An aspartate at the rim of a patch of leucines is the most distinctive residue of this site on peptidase M52 from Mycobacteriaceae. Helices supply the aspartate and the mostly nonpolar surface beside it, and nearby loops add a cluster of arginines.

Target sequence: MTPRVVVIGLGNAYRRDDGVGLAVADEVARTAPPDVGVHAGVRDSSQLLDLWVGAEAAILVDATVGPLGEPGRIRRITPDAVATTRTTSSHGLDVAAALALGETLRRNPSRVVLYTVDVADCGYGIGLTSDVAATVPAVAAAVIAEARAATAAPCGTARHPR

The starting design is a minibinder of 78 residues: MFKGEKLIMEIEFEYYTLYAYKYENKKKIRKTFLIEDKKGKILVVKVTYKKGDKKEEEYLEKAWEQIKEIIEEIKKEQ

A model of the two together, with the target as the first chain:
Amino acid sequence: MTPRVVVIGLGNAYRRDDGVGLAVADEVARTAPPDVGVHAGVRDSSQLLDLWVGAEAAILVDATVGPLGEPGRIRRITPDAVATTRTTSSHGLDVAAALALGETLRRNPSRVVLYTVDVADCGYGIGLTSDVAATVPAVAAAVIAEARAATAAPCGTARHPR
Amino acid sequence: MFKGEKLIMEIEFEYYTLYAYKYENKKKIRKTFLIEDKKGKILVVKVTYKKGDKKEEEYLEKAWEQIKEIIEEIKKEQ
Repeated sequence: MTPRVVVIGLGNAYRRDDGVGLAVADEVARTAPPDVGVHAGVRDSSQLLDLWVGAEAAILVDATVGPLGEPGRIRRITPDAVATTRTTSSHGLDVAAALALGETLRRNPSRVVLYTVDVADCGYGIGLTSDVAATVPAVAAAVIAEARAATAAPCGTARHPR
Repeated sequence: MFKGEKLIMEIEFEYYTLYAYKYENKKKIRKTFLIEDKKGKILVVKVTYKKGDKKEEEYLEKAWEQIKEIIEEIKKEQ
């Protein structure tokens, strides 16, 4: 049974800063509420469909390499923005593609959010650069806050306060 | 390419490319998935269901299980 909220760290720990999503997922796993599922080390975007099927919300964390990147900069991207931008996840994984596949198969959660961290170095090797490593606690805190807000949301039909 | 089907998705993954096509008329939907490995071999999964069928999720789940079996076989051959 899939938790109502899942946090999924994307990337490759053997590619320096491309491991930032995994580092954030590890940090989230230590501090998140026990009813939040946390997964790290996803290498094939088709695996996302199995990790998030049945969940109400999926919160993804990944690295982004951009020409105007600011190492350590945190962005929160919704599915609409992912579909209309050329922001992509780590090498070999494409969140937009996974969303399209999941839509075709009707396996997407009702809410998907992507947090990205701009990275400096994705060469071969283990370990984050100092600017990227320094952001991990802040990204994890934002992800936990998002997860808590999602778990507090009513399941199904809700009566609104004003 | 099949007659009356529209390409709705093309995704390149590490070991294969996945295409999805949709045929739709007044009463039914057919989705056709083509999985092409890096050698150019193509395997096909098709699912057809009536619009509004309450078993739609069940049919799509079975299609996904077949697609995963194909992907697993492709990965074994890498």

Every structure and outcome here is a computed prediction, with no measured affinity behind it.

The binder meets the site with a sheet and a helix. From the sheet, Met9, Ile11, Leu18 and Phe33 cover the target's Ala97, Ala100, Leu101, Thr104 and Leu105. From the helix, Trp64 lies among the target's leucines and hydrogen bonds to that aspartate, Asp50, while charged side chains form salt bridges on either side. Each candidate is made from the working design, the best so far, and judged against it.

The first candidate carries two swaps, Leu18 to Arg in the second strand and Glu56 to Gln in the helix. Leu18 rests on the target's Leu101, and Glu56 forms a salt bridge with its Arg106. Predicted binding is far weaker, and the starting design stays. No reliable pose emerges for the variant. A charge pushed against a leucine and the loss of an ion pair are both plausible causes, and this candidate cannot separate them.

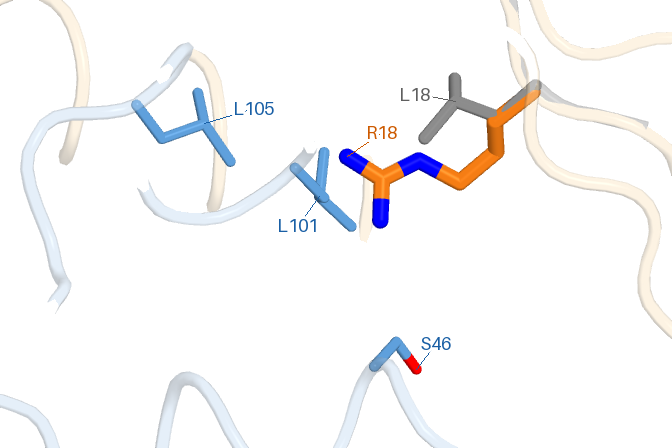
Leu18 to Arg, overlaid on the earlier pose, with the old side chain in gray, the new one in orange and the target's Ser46, Leu101 and Leu105 in blue. Throughout, dashed lines are the polar contacts of just the one model drawn; the description keeps to bonds found in a majority of the models.

Next, Leu43 to Asn in the fourth strand accompanies Trp64 to Phe in the helix. Leu43 has no lasting contact with the target, whereas Trp64 touches the target's Ser46, Leu49, Leu101, Leu105 and Arg107 besides bonding to Asp50. The pair is predicted to be severely deleterious and is dropped. The binder can no longer be placed with confidence. Phenylalanine is smaller than tryptophan and lacks its ring NH, which makes it the likelier cause, although asparagine could also weaken the strand.

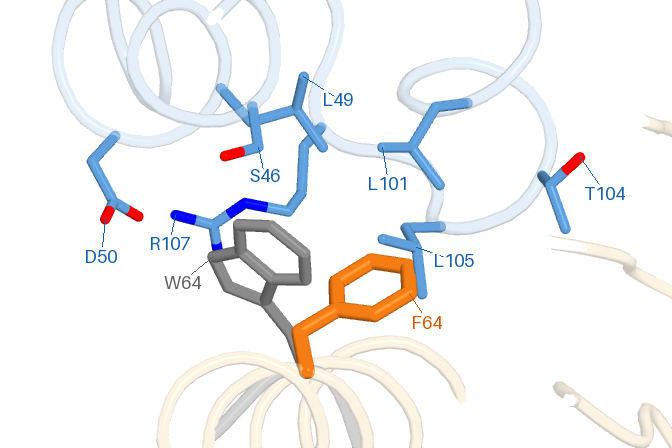
Trp64 to Phe, overlaid on the earlier pose, with the target's Ser46, Leu49, Asp50, Leu101, Thr104, Leu105 and Arg107.

Glu57 to Leu alters a position on the binder's helix that has no consistent partner on the target. The swap is predicted to improve binding, and it enters the working design. Leu57 lies against the target's Arg106. An arginine has a hydrocarbon stem beneath its charged tip, and the leucine probably helps by covering some of that surface.

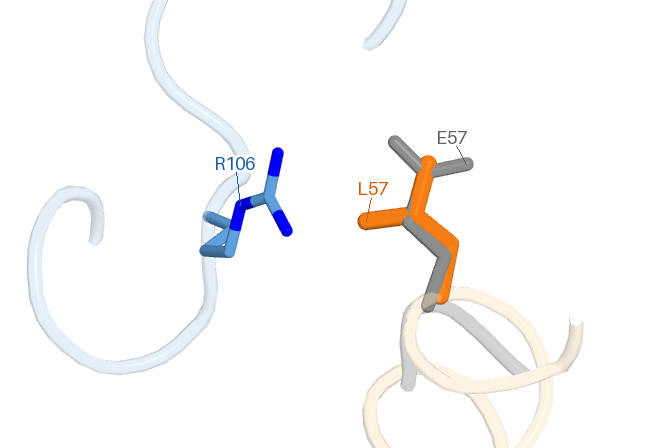
Glu57 to Leu beside the target's Arg106.

In the first strand, Met9 to Ile replaces a side chain that sits on the target's Ala100 and Leu101. The candidate is superior by the score, so Ile9 is carried forward with Leu57. Isoleucine keeps the same partners, while the binder's Lys31 settles against the target's Thr104 and its Trp64 loses touch with the target's Leu101. The gain may come from trading a long, flexible side chain for a shorter one that lets the sheet seat more easily.

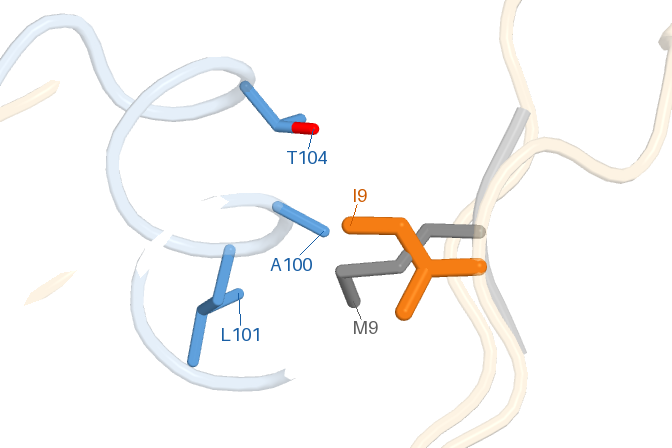
Met9 to Ile with the target's Ala100, Leu101 and Thr104.

Leu18 to Ala trims the second-strand residue that meets the target's Leu101. This is predicted to be very harmful, and the leucine stays. Alanine no longer holds a contact with the target. The binder's Phe13 and Phe33 pick up the target's Ala97 and Leu101, respectively, but evidently do not compensate. Together with the earlier arginine candidate, this suggests that position 18 needs nonpolar bulk.

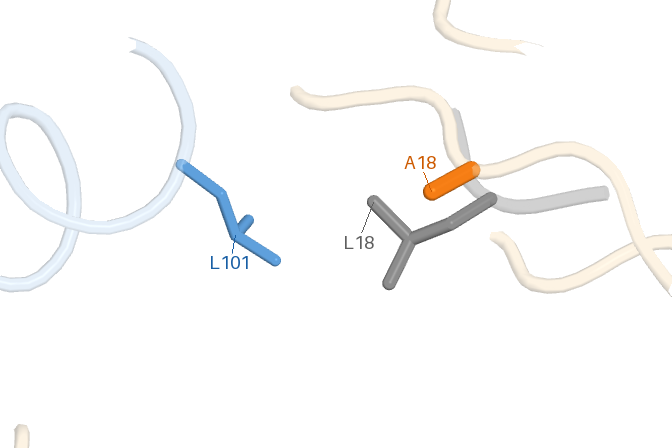
Leu18 to Ala with the target's Leu101.

Ile11 to Ser puts a small polar residue where the first strand contacts the target's Ala97. The swap is predicted to be neutral and is not adopted. Serine still reaches Ala97, and there is new packing of the binder's Phe33 against the target's Leu101 and of its Trp64 against the target's Asp50. The bulk of isoleucine appears dispensable here.

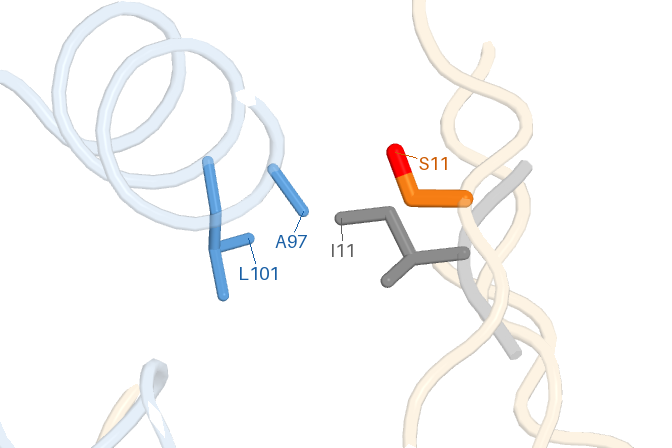
Ile11 to Ser with the target's Ala97 and Leu101.

On the binder's helix, Leu60 to Ile reshapes a side chain lying against the target's Leu105 and Arg106. It is predicted to impair binding greatly, and the working design keeps Leu60. There is no trustworthy pose from which to read new contacts. The two residues match in size and are both nonpolar, so shape is the likely issue: isoleucine branches next to the backbone, which suits a helix less well and puts its bulk in a different place.

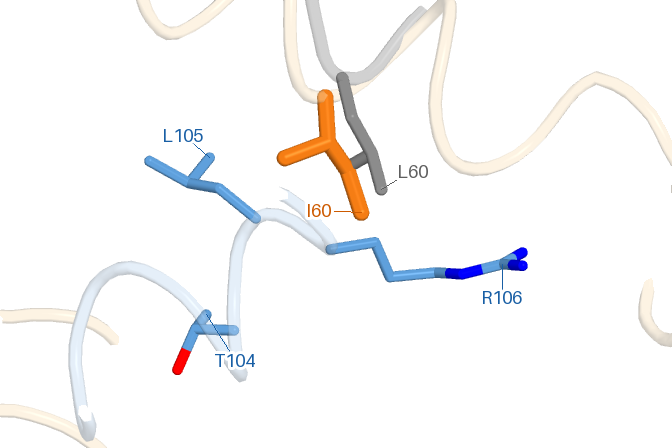
Leu60 to Ile, overlaid on the earlier pose, with the target's Thr104, Leu105 and Arg106.

Ile11 to Tyr returns to the strand position over the target's Ala97. Predicted binding is weaker, so the swap is set aside. Tyrosine spreads across the target's Ala96, Ala97 and Ala100, and the binder's Phe13, Phe33 and Trp64 all gain contacts. This wider footprint does not explain the decline. Since serine is tolerated, one possibility is that a large ring fits awkwardly between the sheet and the target helix.

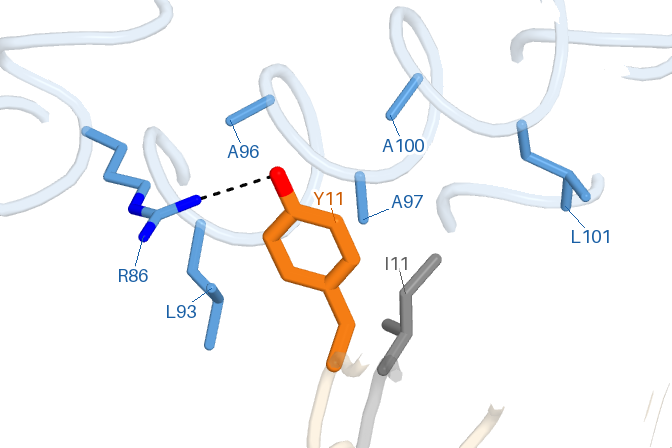
Ile11 to Tyr with the target's Arg86, Leu93, Ala96, Ala97, Ala100 and Leu101.

Further along the first strand, Phe13 to Ser removes a ring that only grazes the target's Asp44, Ser45 and Ser46. The change is predicted to be harmless but brings no gain, and Phe13 remains. Serine brushes Asp44, and the binder's Phe33 gains contact with the target's Leu101. The ring seems to contribute little in this design.

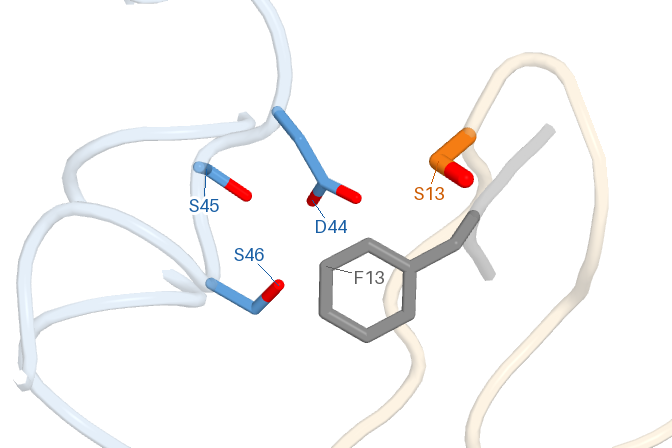
Phe13 to Ser with the target's Asp44, Ser45 and Ser46.

Leu57 to Asp and Trp64 to Tyr come together on the helix. Leu57 covers the target's Arg106, and Trp64 bonds to the target's Asp50 amid Ser46, Leu49, Leu105 and Arg107. By the score this candidate is far inferior, and neither swap is kept. Its placement on the target is uncertain. Aspartate probably gives up the packing that leucine added, and tyrosine, like phenylalanine, may fail to reproduce the shape and hydrogen bond of the indole. Their separate costs are unknown.

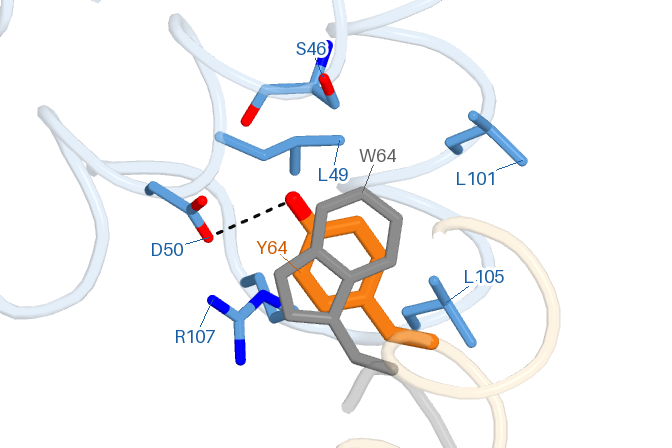
Trp64 to Tyr with the target's Ser46, Leu49, Asp50, Leu101, Leu105 and Arg107.

Another candidate combines Ile8 to Thr in the first strand with Leu60 to Tyr in the helix. Ile8 leans on the target's Thr104, and Leu60 on its Leu105 and Arg106. The combination is predicted to be deleterious and is discarded. Tyr60 retains the leucine's partners, but Thr8 hardly reaches Thr104, and the binder's Lys31 stops packing there. Looser coverage of Thr104 or an oversized ring at position 60 could account for the loss.

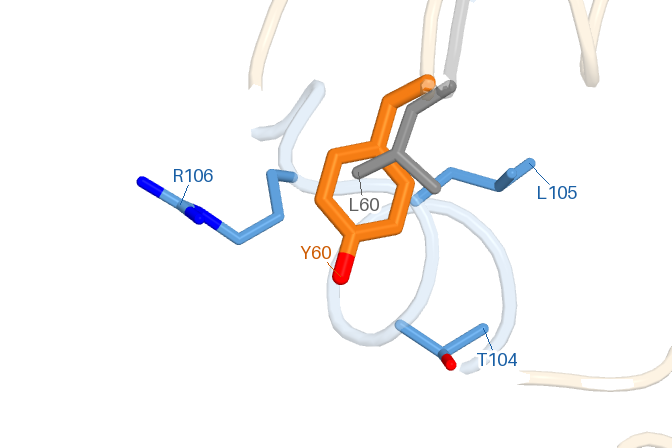
Leu60 to Tyr with the target's Thr104, Leu105 and Arg106.

Ile9 to Ala in the sheet is paired with Glu61 to Asp in the helix. Ile9 contacts the target's Ala100 and Leu101, while Glu61, salt-bridged to the target's Arg107 at the start, now only skims it. The pair is predicted to be beneficial, and both swaps join Leu57 in the working design. Asp61 forms salt bridges with the target's Arg107 and Arg159. Ala9 makes only glancing contact with the target's Thr104, but the binder's Ile11, Phe13 and Ala20 gain the target's Ala100, Ala97 and Thr104, respectively, as Lys31 gives up its packing on Thr104. A smaller residue may let the sheet settle closer, and the shorter acid may sit better between the arginines, but neither swap can be credited alone.

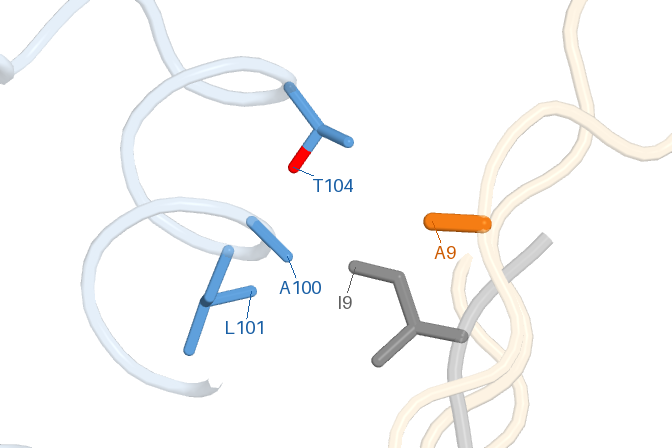
Ile9 to Ala with the target's Ala100, Leu101 and Thr104.

Glu10 to Gln removes a charge from a first-strand position with no regular target contact. Predicted binding is about the same, and the working design is unchanged. Glutamine also stays clear of the target, which probably explains the indifference, although the binder's Phe13 adds a contact with the target's Ser45.

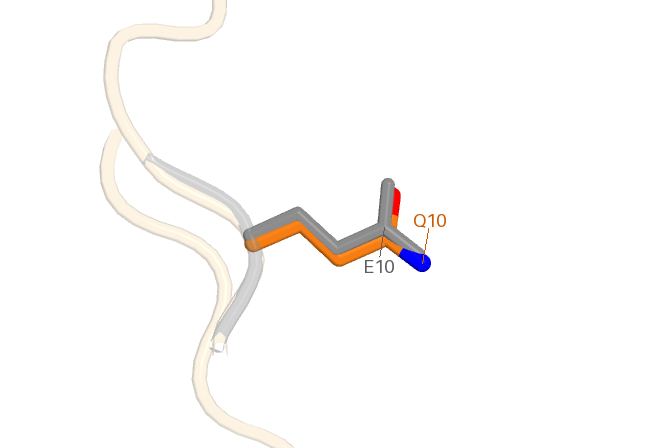
Glu10 to Gln, with no target residue near enough to draw.

Ile8 to Val shortens the residue on the target's Thr104, and Asp37 to Asn neutralizes a third-strand residue outside the interface. Together they are predicted to be neutral, and neither is carried forward. Valine still meets Thr104, and Asn37 finds no partner. The binder's Ala9, Lys31 and Phe33 gain contacts while its Ile11, Phe13 and Leu57 lose some, in shifts that may roughly cancel. A slightly smaller nonpolar residue seems adequate at position 8.

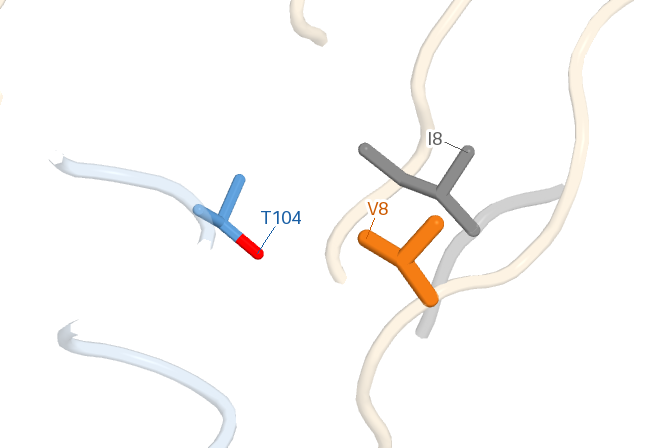
Ile8 to Val with the target's Thr104.

Ala9 to Glu in the first strand comes with Gly52 to Asn in a loop. The old residues lightly touch the target's Thr104 and Arg162, respectively. These swaps are predicted to impair binding severely and are rejected. The binder adopts a different pose, in which neither new residue keeps a target contact. Methionine, isoleucine and alanine are all accommodated at position 9, so a charge facing the nonpolar target helix is a likely cause. Losing the flexibility of glycine in the loop may also matter.

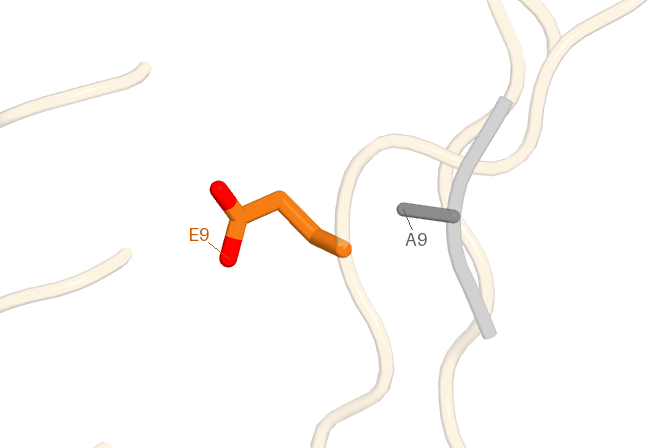
Ala9 to Glu, with the old binder overlaid on the new pose and no target residue near enough to draw.

Glu12 to Tyr places a ring at a first-strand position that does not normally engage the target. The candidate is level with the working design by the score, so Glu12 stays. Tyrosine just brushes the target's Ala97, presumably too lightly to matter.

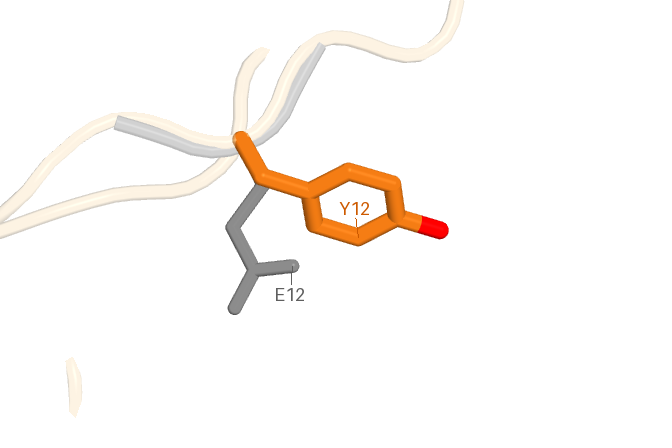
Glu12 to Tyr, with no target residue close enough to be shown.

The best design overall differs from the start by Met9 to Ala, Glu57 to Leu and Glu61 to Asp. Its predicted binding is far stronger than that of the starting design, and its interface is modelled with confidence.

Final sequence: MFKGEKLIAEIEFEYYTLYAYKYENKKKIRKTFLIEDKKGKILVVKVTYKKGDKKELEYLDKAWEQIKEIIEEIKKEQ

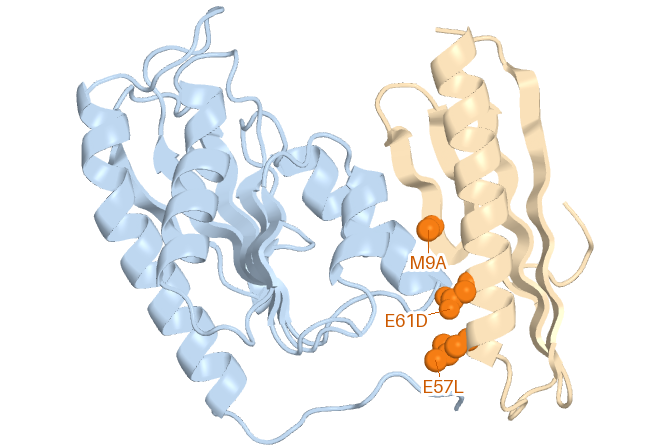
The whole final complex, with the target in pale blue, the binder in pale orange and the side chains that differ from the start as orange spheres.

The predictions favor a binder with a closely fitted nonpolar core. Leu18 belongs over the target's Leu101 and Leu60 against its Arg106, and single swaps support both. Trp64 spans the target's leucine patch and bonds to Asp50. It looks central, although it is only ever replaced alongside another swap. Toward the target's arginines, the predictions favor leucine at position 57 for packing, with acids at 56 and 61 for salt bridges. The binder's Lys68 and Lys75 pair with the target's Asp50 and Asp44, and its Lys31 and Phe33 engage the target's Thr104, but these modelled contacts are untested by swaps.

On the first strand, the favored pattern is a modest nonpolar residue at position 8, a compact uncharged one at 9 (alanine when paired with Asp61) and a small or medium one at 11. Positions 10, 12 and 13 tolerate the swaps tried. The predictions argue against shrinking Leu18, branching next to the backbone at 60 and placing a large ring at 11. Less directly, they also disfavor a smaller aromatic at 64 and any charge at 9 or 18, where the sheet covers the target's nonpolar helix.